# Reshaping a nanobody's interface with a HEAT repeat protein

A methionine lay amid the helices of the target site, with leucines, arginines and acidic side chains around it. The target was a HEAT repeat domain-containing protein, and the binder was a nanobody (VHH). All structures and binding outcomes described here came from computation, not measurement.

Target sequence: MAREVEGVPRAVKDLVRALFGDDVDVRKRAADVARRITEAEPAPLERYADELAGLLAELPVEESRTRWHLGLVVPRVATTREQRLRAARLMMTLADDPSNVVRCSAVEGMGLLALVEPSLRDAAEEMVERFLREGTLANKNRARHVGQMLRKRDRGSEGAK

Starting nanobody: QVQLQESGGGLVQPGGSLRLSCAASGFLLFLYQMSWVRQAPEKGLEWVSTINRDGDTTYYKDSVKGRFTVSRDNAKNTLYLQMNSLKPEDAAQYYCARSRTRLRPKDISYLSLRGQGTQVTVSS

Residues are numbered sequentially along each chain, not by an antibody scheme. Each mutant was made from, and compared with, the current lead, initially the starting nanobody.

## CDR1 and CDR2 along the target's L85, R89 and M92

The first mutant changed F to Y at position 30 in CDR1, where the phenylalanine rested against the target's L85 and R89 and its backbone hydrogen-bonded to R89. It was predicted to bind more weakly and was set aside. No reliable arrangement of the complex emerged, though tyrosine's added hydroxyl may have been unwelcome beside a leucine.

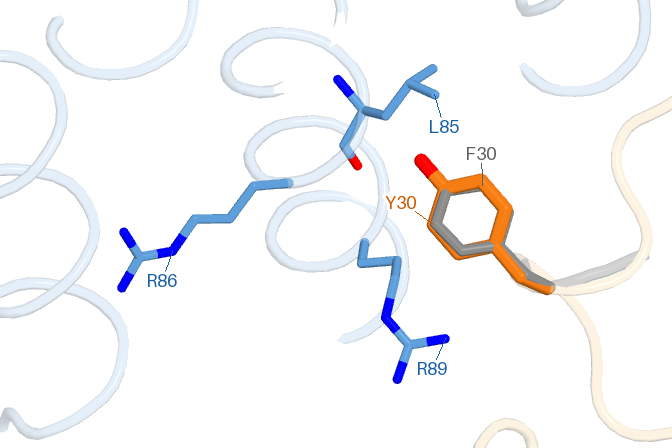
F to Y at position 30, overlaid on the earlier design's pose, with the old side chain gray, the new one orange and target L85, R86 and R89 blue. Dashes in these pictures mark polar contacts in a single prediction; the description keeps to bonds found in a majority of the models.

Next, Y to N at position 32 was paired with R to Y at position 53 in CDR2. The tyrosine had touched the target's M92, while the arginine had hydrogen-bonded to target T93 and the backbone of R89, close to that residue's positive charge. The pair was computed to be highly unfavorable. The new contacts were uncertain, and although removing an aromatic ring from methionine was a plausible cost, neither change was tested alone.

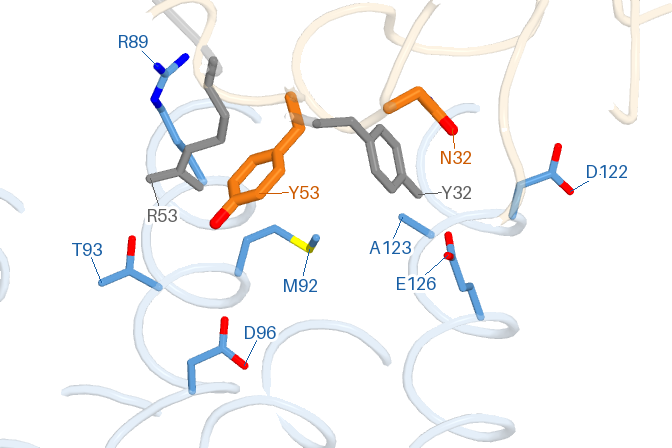
Y to N at position 32 and R to Y at position 53, with target residues including R89, M92 and T93.

## CDR3's acidic partners and the CDR1 patch

In CDR3, T to S at position 101 altered a residue that hydrogen-bonded to the target's D96. This mutant was predicted to bind more tightly and became the current lead. Serine kept the bond, so that contact did not explain the gain. Shedding threonine's methyl group may have let the loop settle more comfortably.

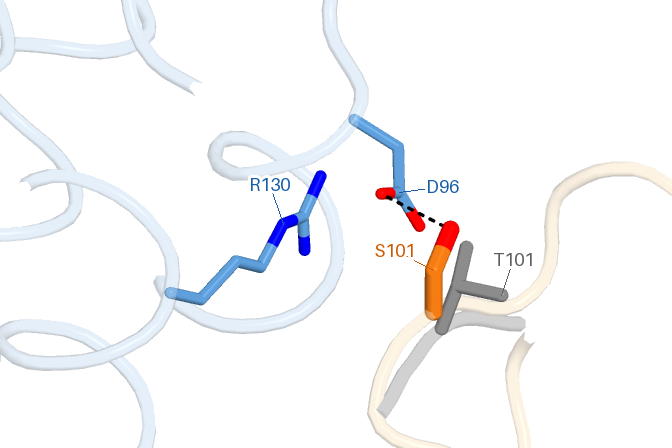
T to S at position 101, beside target D96 and R130.

F to L at position 30 replaced the ring lying against the target's L85 and R89. The result was expected to be a weaker binder. Leucine retained the packing and backbone hydrogen bond with R89 but lost L85, suggesting that it lacked the ring's reach.

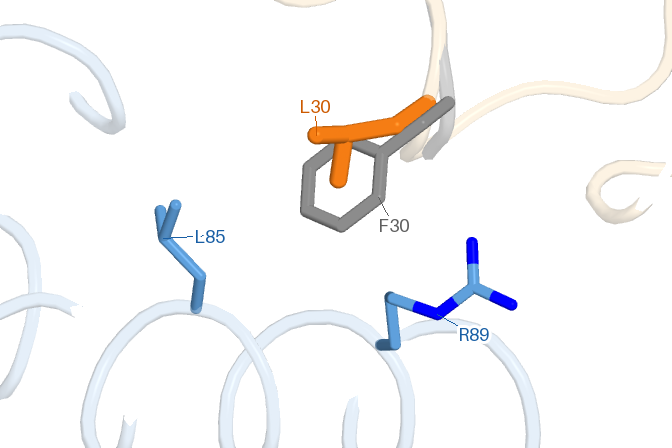
F to L at position 30, beside target L85 and R89.

Another mutant combined R to A at position 98 with R to V at position 100. The binder's R98 had formed salt bridges with target D122 and E126. Its R100 had bridged to target E134 and met R130 through packing and a backbone hydrogen bond, near the like-charged R133. These changes were predicted to diminish binding greatly. The complex could not be modelled with confidence, but small neutral side chains presumably left the target's acids without partners.

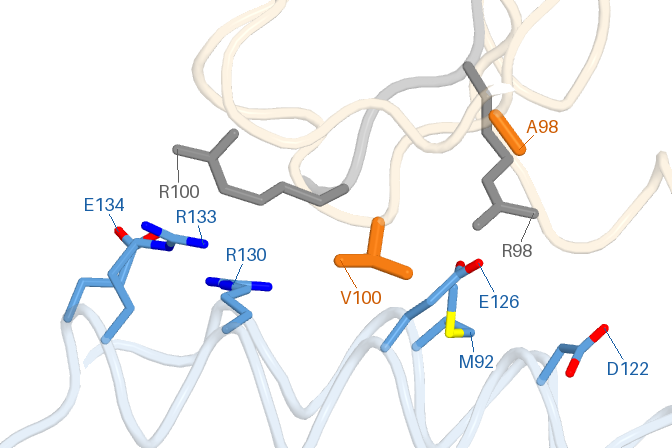
R to A at position 98 and R to V at position 100, with target residues including D122, E126, R130 and E134.

F to L at position 30 was then joined by K to M at position 106. The phenylalanine touched target L85 and R89, whereas the CDR3 lysine had no lasting contact. The combination was computed to be unfavorable, leaving the current lead in place. The binder's L31 picked up target L120, its R100 came near the positive charge of target R130, and its M106 found no partner. Leucine again missed target L85, the likeliest cost.

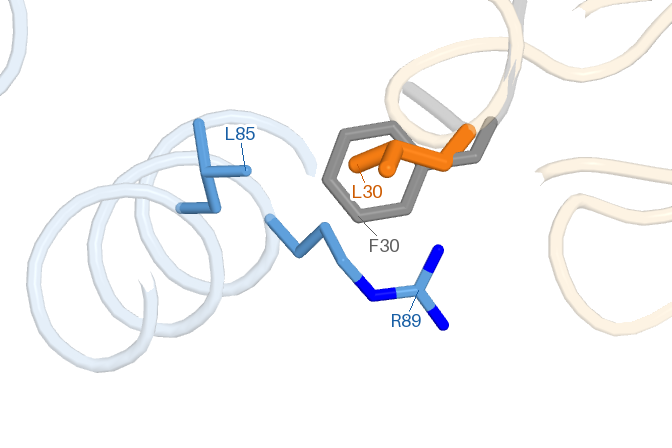
F to L at position 30 in the double mutant, with target L85 and R89.

## Around the target's R89 and D96, and the rim

R to Q at position 53 came together with R to I at position 102. The binder's R53 had hydrogen-bonded to target T93 and the R89 backbone, while its R102 held target D96 through a salt bridge and a backbone hydrogen bond. This mutant was expected to be a stronger binder, and both changes were carried forward.

Glutamine now lay against target R89, which the binder's F30 no longer contacted. Isoleucine kept the backbone bond to target D96 and leaned on that residue. Relief of charge repulsion near R89 may have outweighed the lost bonds, but neither change could be credited separately.

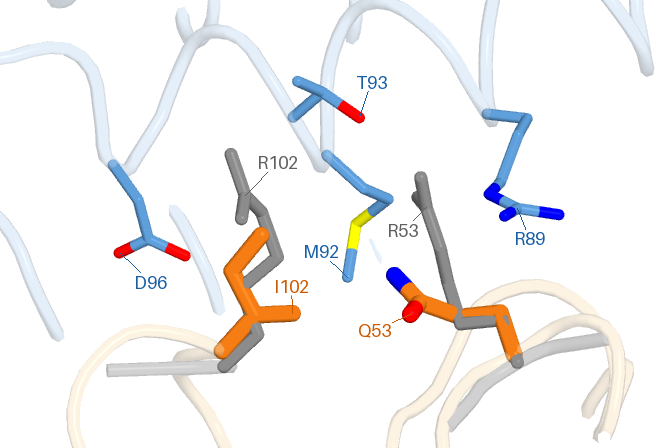
R to Q at position 53 and R to I at position 102, with target R89, M92, T93 and D96.

G to N at position 26 gave a side chain to a CDR1 residue that only grazed the target's D122. The change was predicted to boost binding and joined the current lead. Asparagine made no persistent contact with the target, so the interface offered no explanation, although an effect on loop shape was possible.

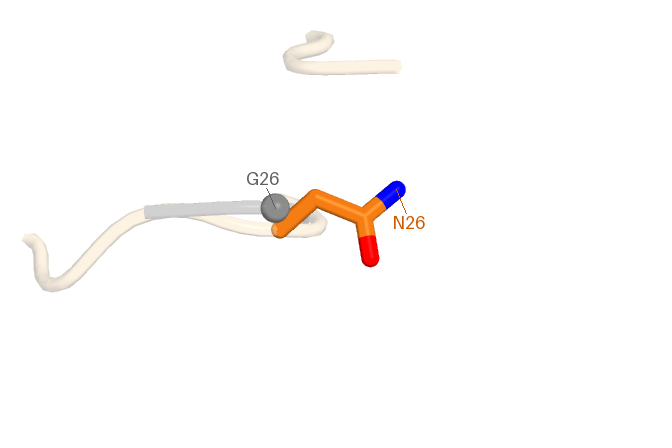
G to N at position 26, with no target residue near enough to be drawn.

## From the target's L85 across to E126 and E134

F to L at position 30 was next combined with R to G at position 100. By now the phenylalanine touched only target L85, while the arginine still engaged target R130 and E134. The mutant was predicted to bind far more weakly. Leucine traded L85 for target R89, and glycine kept only the backbone bond to R130. Elsewhere, binder L31 reached target L120, binder Y32 hydrogen-bonded to target E126, and binder Q53 left R89. Losing the E134 salt bridge and loosening the loop probably added to leucine's cost.

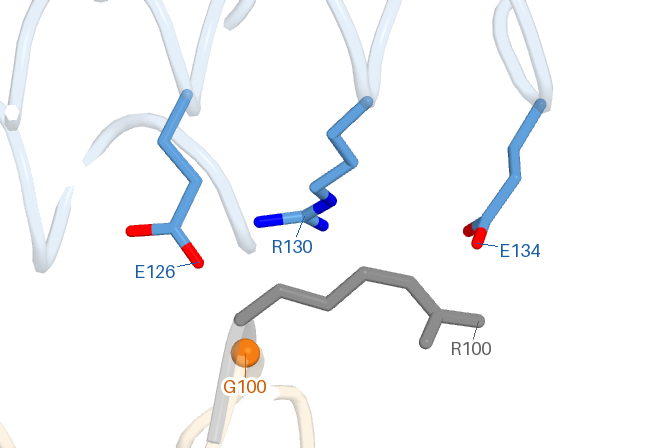
R to G at position 100, with target E126, R130 and E134.

Applied alone to the same lead, F to L at position 30 again removed the ring from target L85. It was computed to be unfavorable. Leucine settled on target R89 and binder L31 gained target L120, while binder Q53 and R100 lost their packing against target R89 and R130, respectively. The smaller penalty here suggested that glycine had contributed to the previous result.

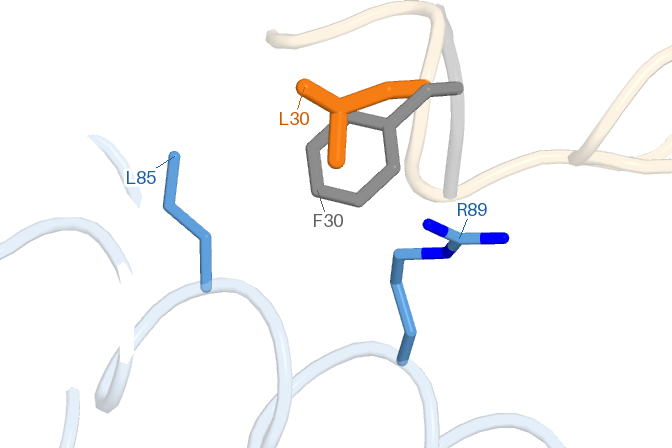
F to L at position 30 as a single change, with target L85 and R89.

Y to E at position 32 and S to A at position 112 altered the ring on target M92 and a CDR3 serine hydrogen-bonded to target E126. A much weaker binder was expected, and no dependable bound structure was obtained. Glutamate would cover methionine poorly and bring negative charge near an acidic surface, while alanine lacks a hydroxyl, so either could have been responsible.

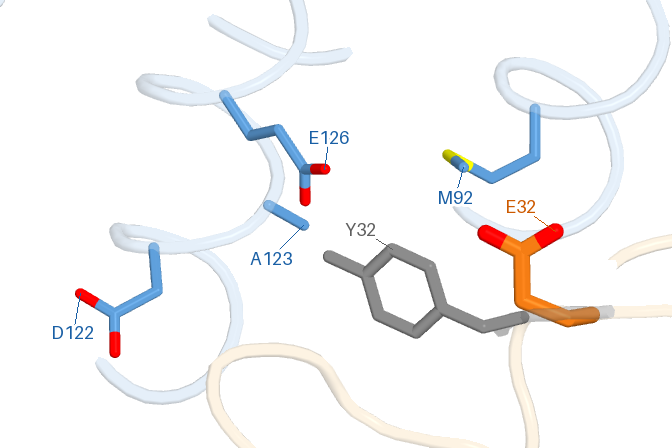
Y to E at position 32, with target M92, D122, A123 and E126.

## Along CDR3 and across to CDR1

R to H at position 100 was paired with S to K at position 101. The arginine had engaged target R130 and E134, and the serine had hydrogen-bonded to target D96. Together the changes were predicted to diminish binding sharply. Histidine held on to R130 but lost E134. Lysine took over that salt bridge, leaving D96 and lying against the positively charged R130, while binder F30 regained target R89. The replacement bridge apparently could not offset the repulsion and the missing hydrogen bond.

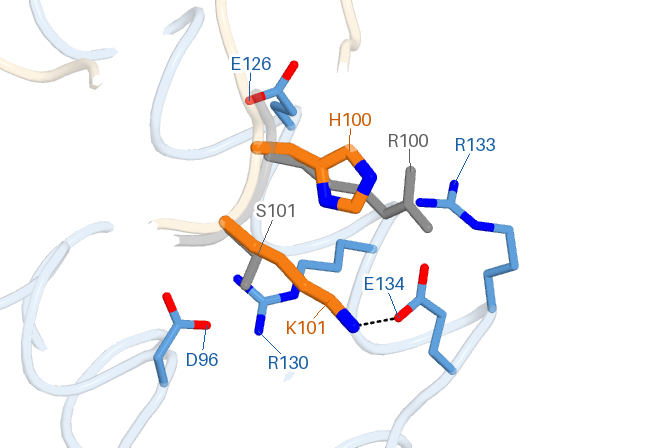
R to H at position 100 and S to K at position 101, with target residues including D96, R130 and E134.

S to T at position 101 restored the original residue in place of the serine bonded to target D96. This mutant was predicted to bind more weakly. Threonine made the same bond, and binder F30 again touched target R89. As before, the methyl group seemed to matter in a way the contacts did not reveal.

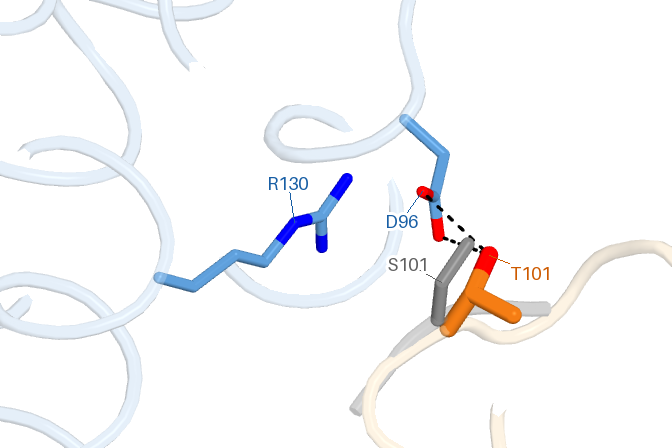
S to T at position 101, beside target D96 and R130.

K to M at position 106, on its own, replaced a lysine that had no stable partner on the target. Predicted binding was essentially unchanged, and the lysine stayed. Methionine found no partner either, as would suit a position outside the interface.

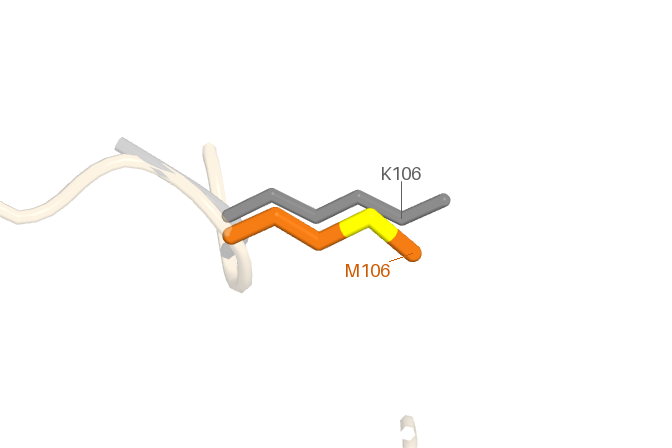
K to M at position 106, with no target residue within drawing range.

F to W at position 30 and S to R at position 112 enlarged the residues touching target L85 and E126, respectively. The pair was computed to be strongly unfavorable and was not kept. The nanobody's placement was too uncertain to assign contacts. Arginine could in principle pair with glutamate, but either bulky side chain may have crowded the interface.

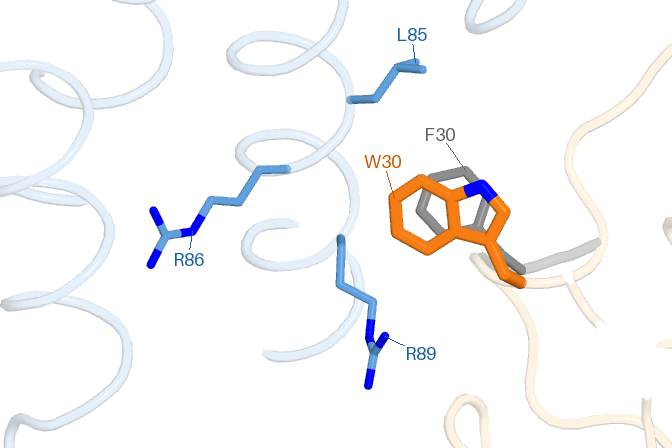
F to W at position 30, with target L85, R86 and R89.

## The whole interface

The best design carried G to N at position 26, R to Q at position 53, T to S at position 101 and R to I at position 102. It was predicted to bind far more tightly than the starting nanobody, and its interface was modelled with moderate confidence.

Final nanobody: QVQLQESGGGLVQPGGSLRLSCAASNFLLFLYQMSWVRQAPEKGLEWVSTINQDGDTTYYKDSVKGRFTVSRDNAKNTLYLQMNSLKPEDAAQYYCARSRSILRPKDISYLSLRGQGTQVTVSS

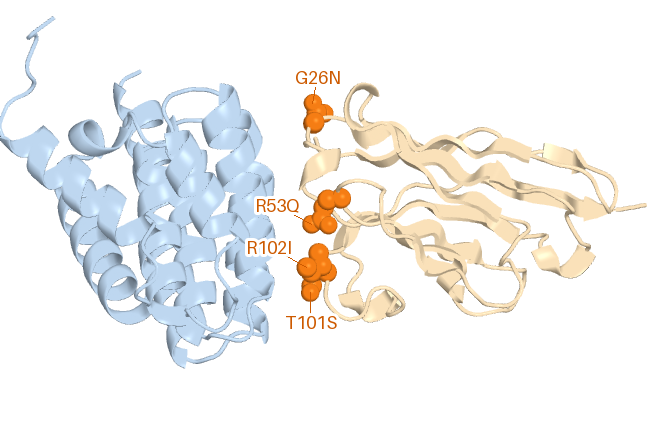
The final complex, with the target pale blue, the binder pale orange and the side chains that differ from the start as orange spheres.

The predictions favored a binder that covered the target's L85, A88 and M92 with hydrophobic and aromatic residues, here F30, L31 and Y32. Across the target's D122, E126 and E134, they favored arginines at binder positions 98 and 100 and a small hydrogen-bonding residue at 112, although positions 32, 98, 100 and 112 were changed only in pairs. Near target D96, serine was preferred at binder position 101. Neutral Q53 and I102 were favored together, with binder D54 supplying an opposite charge for target R89, and asparagine was preferred to glycine at position 26 for reasons unknown.

The predictions argued against leucine or larger rings at binder position 30, giving up the ring at 32, removing the arginines that faced the acidic patch, and placing a lysine beside the target's R130.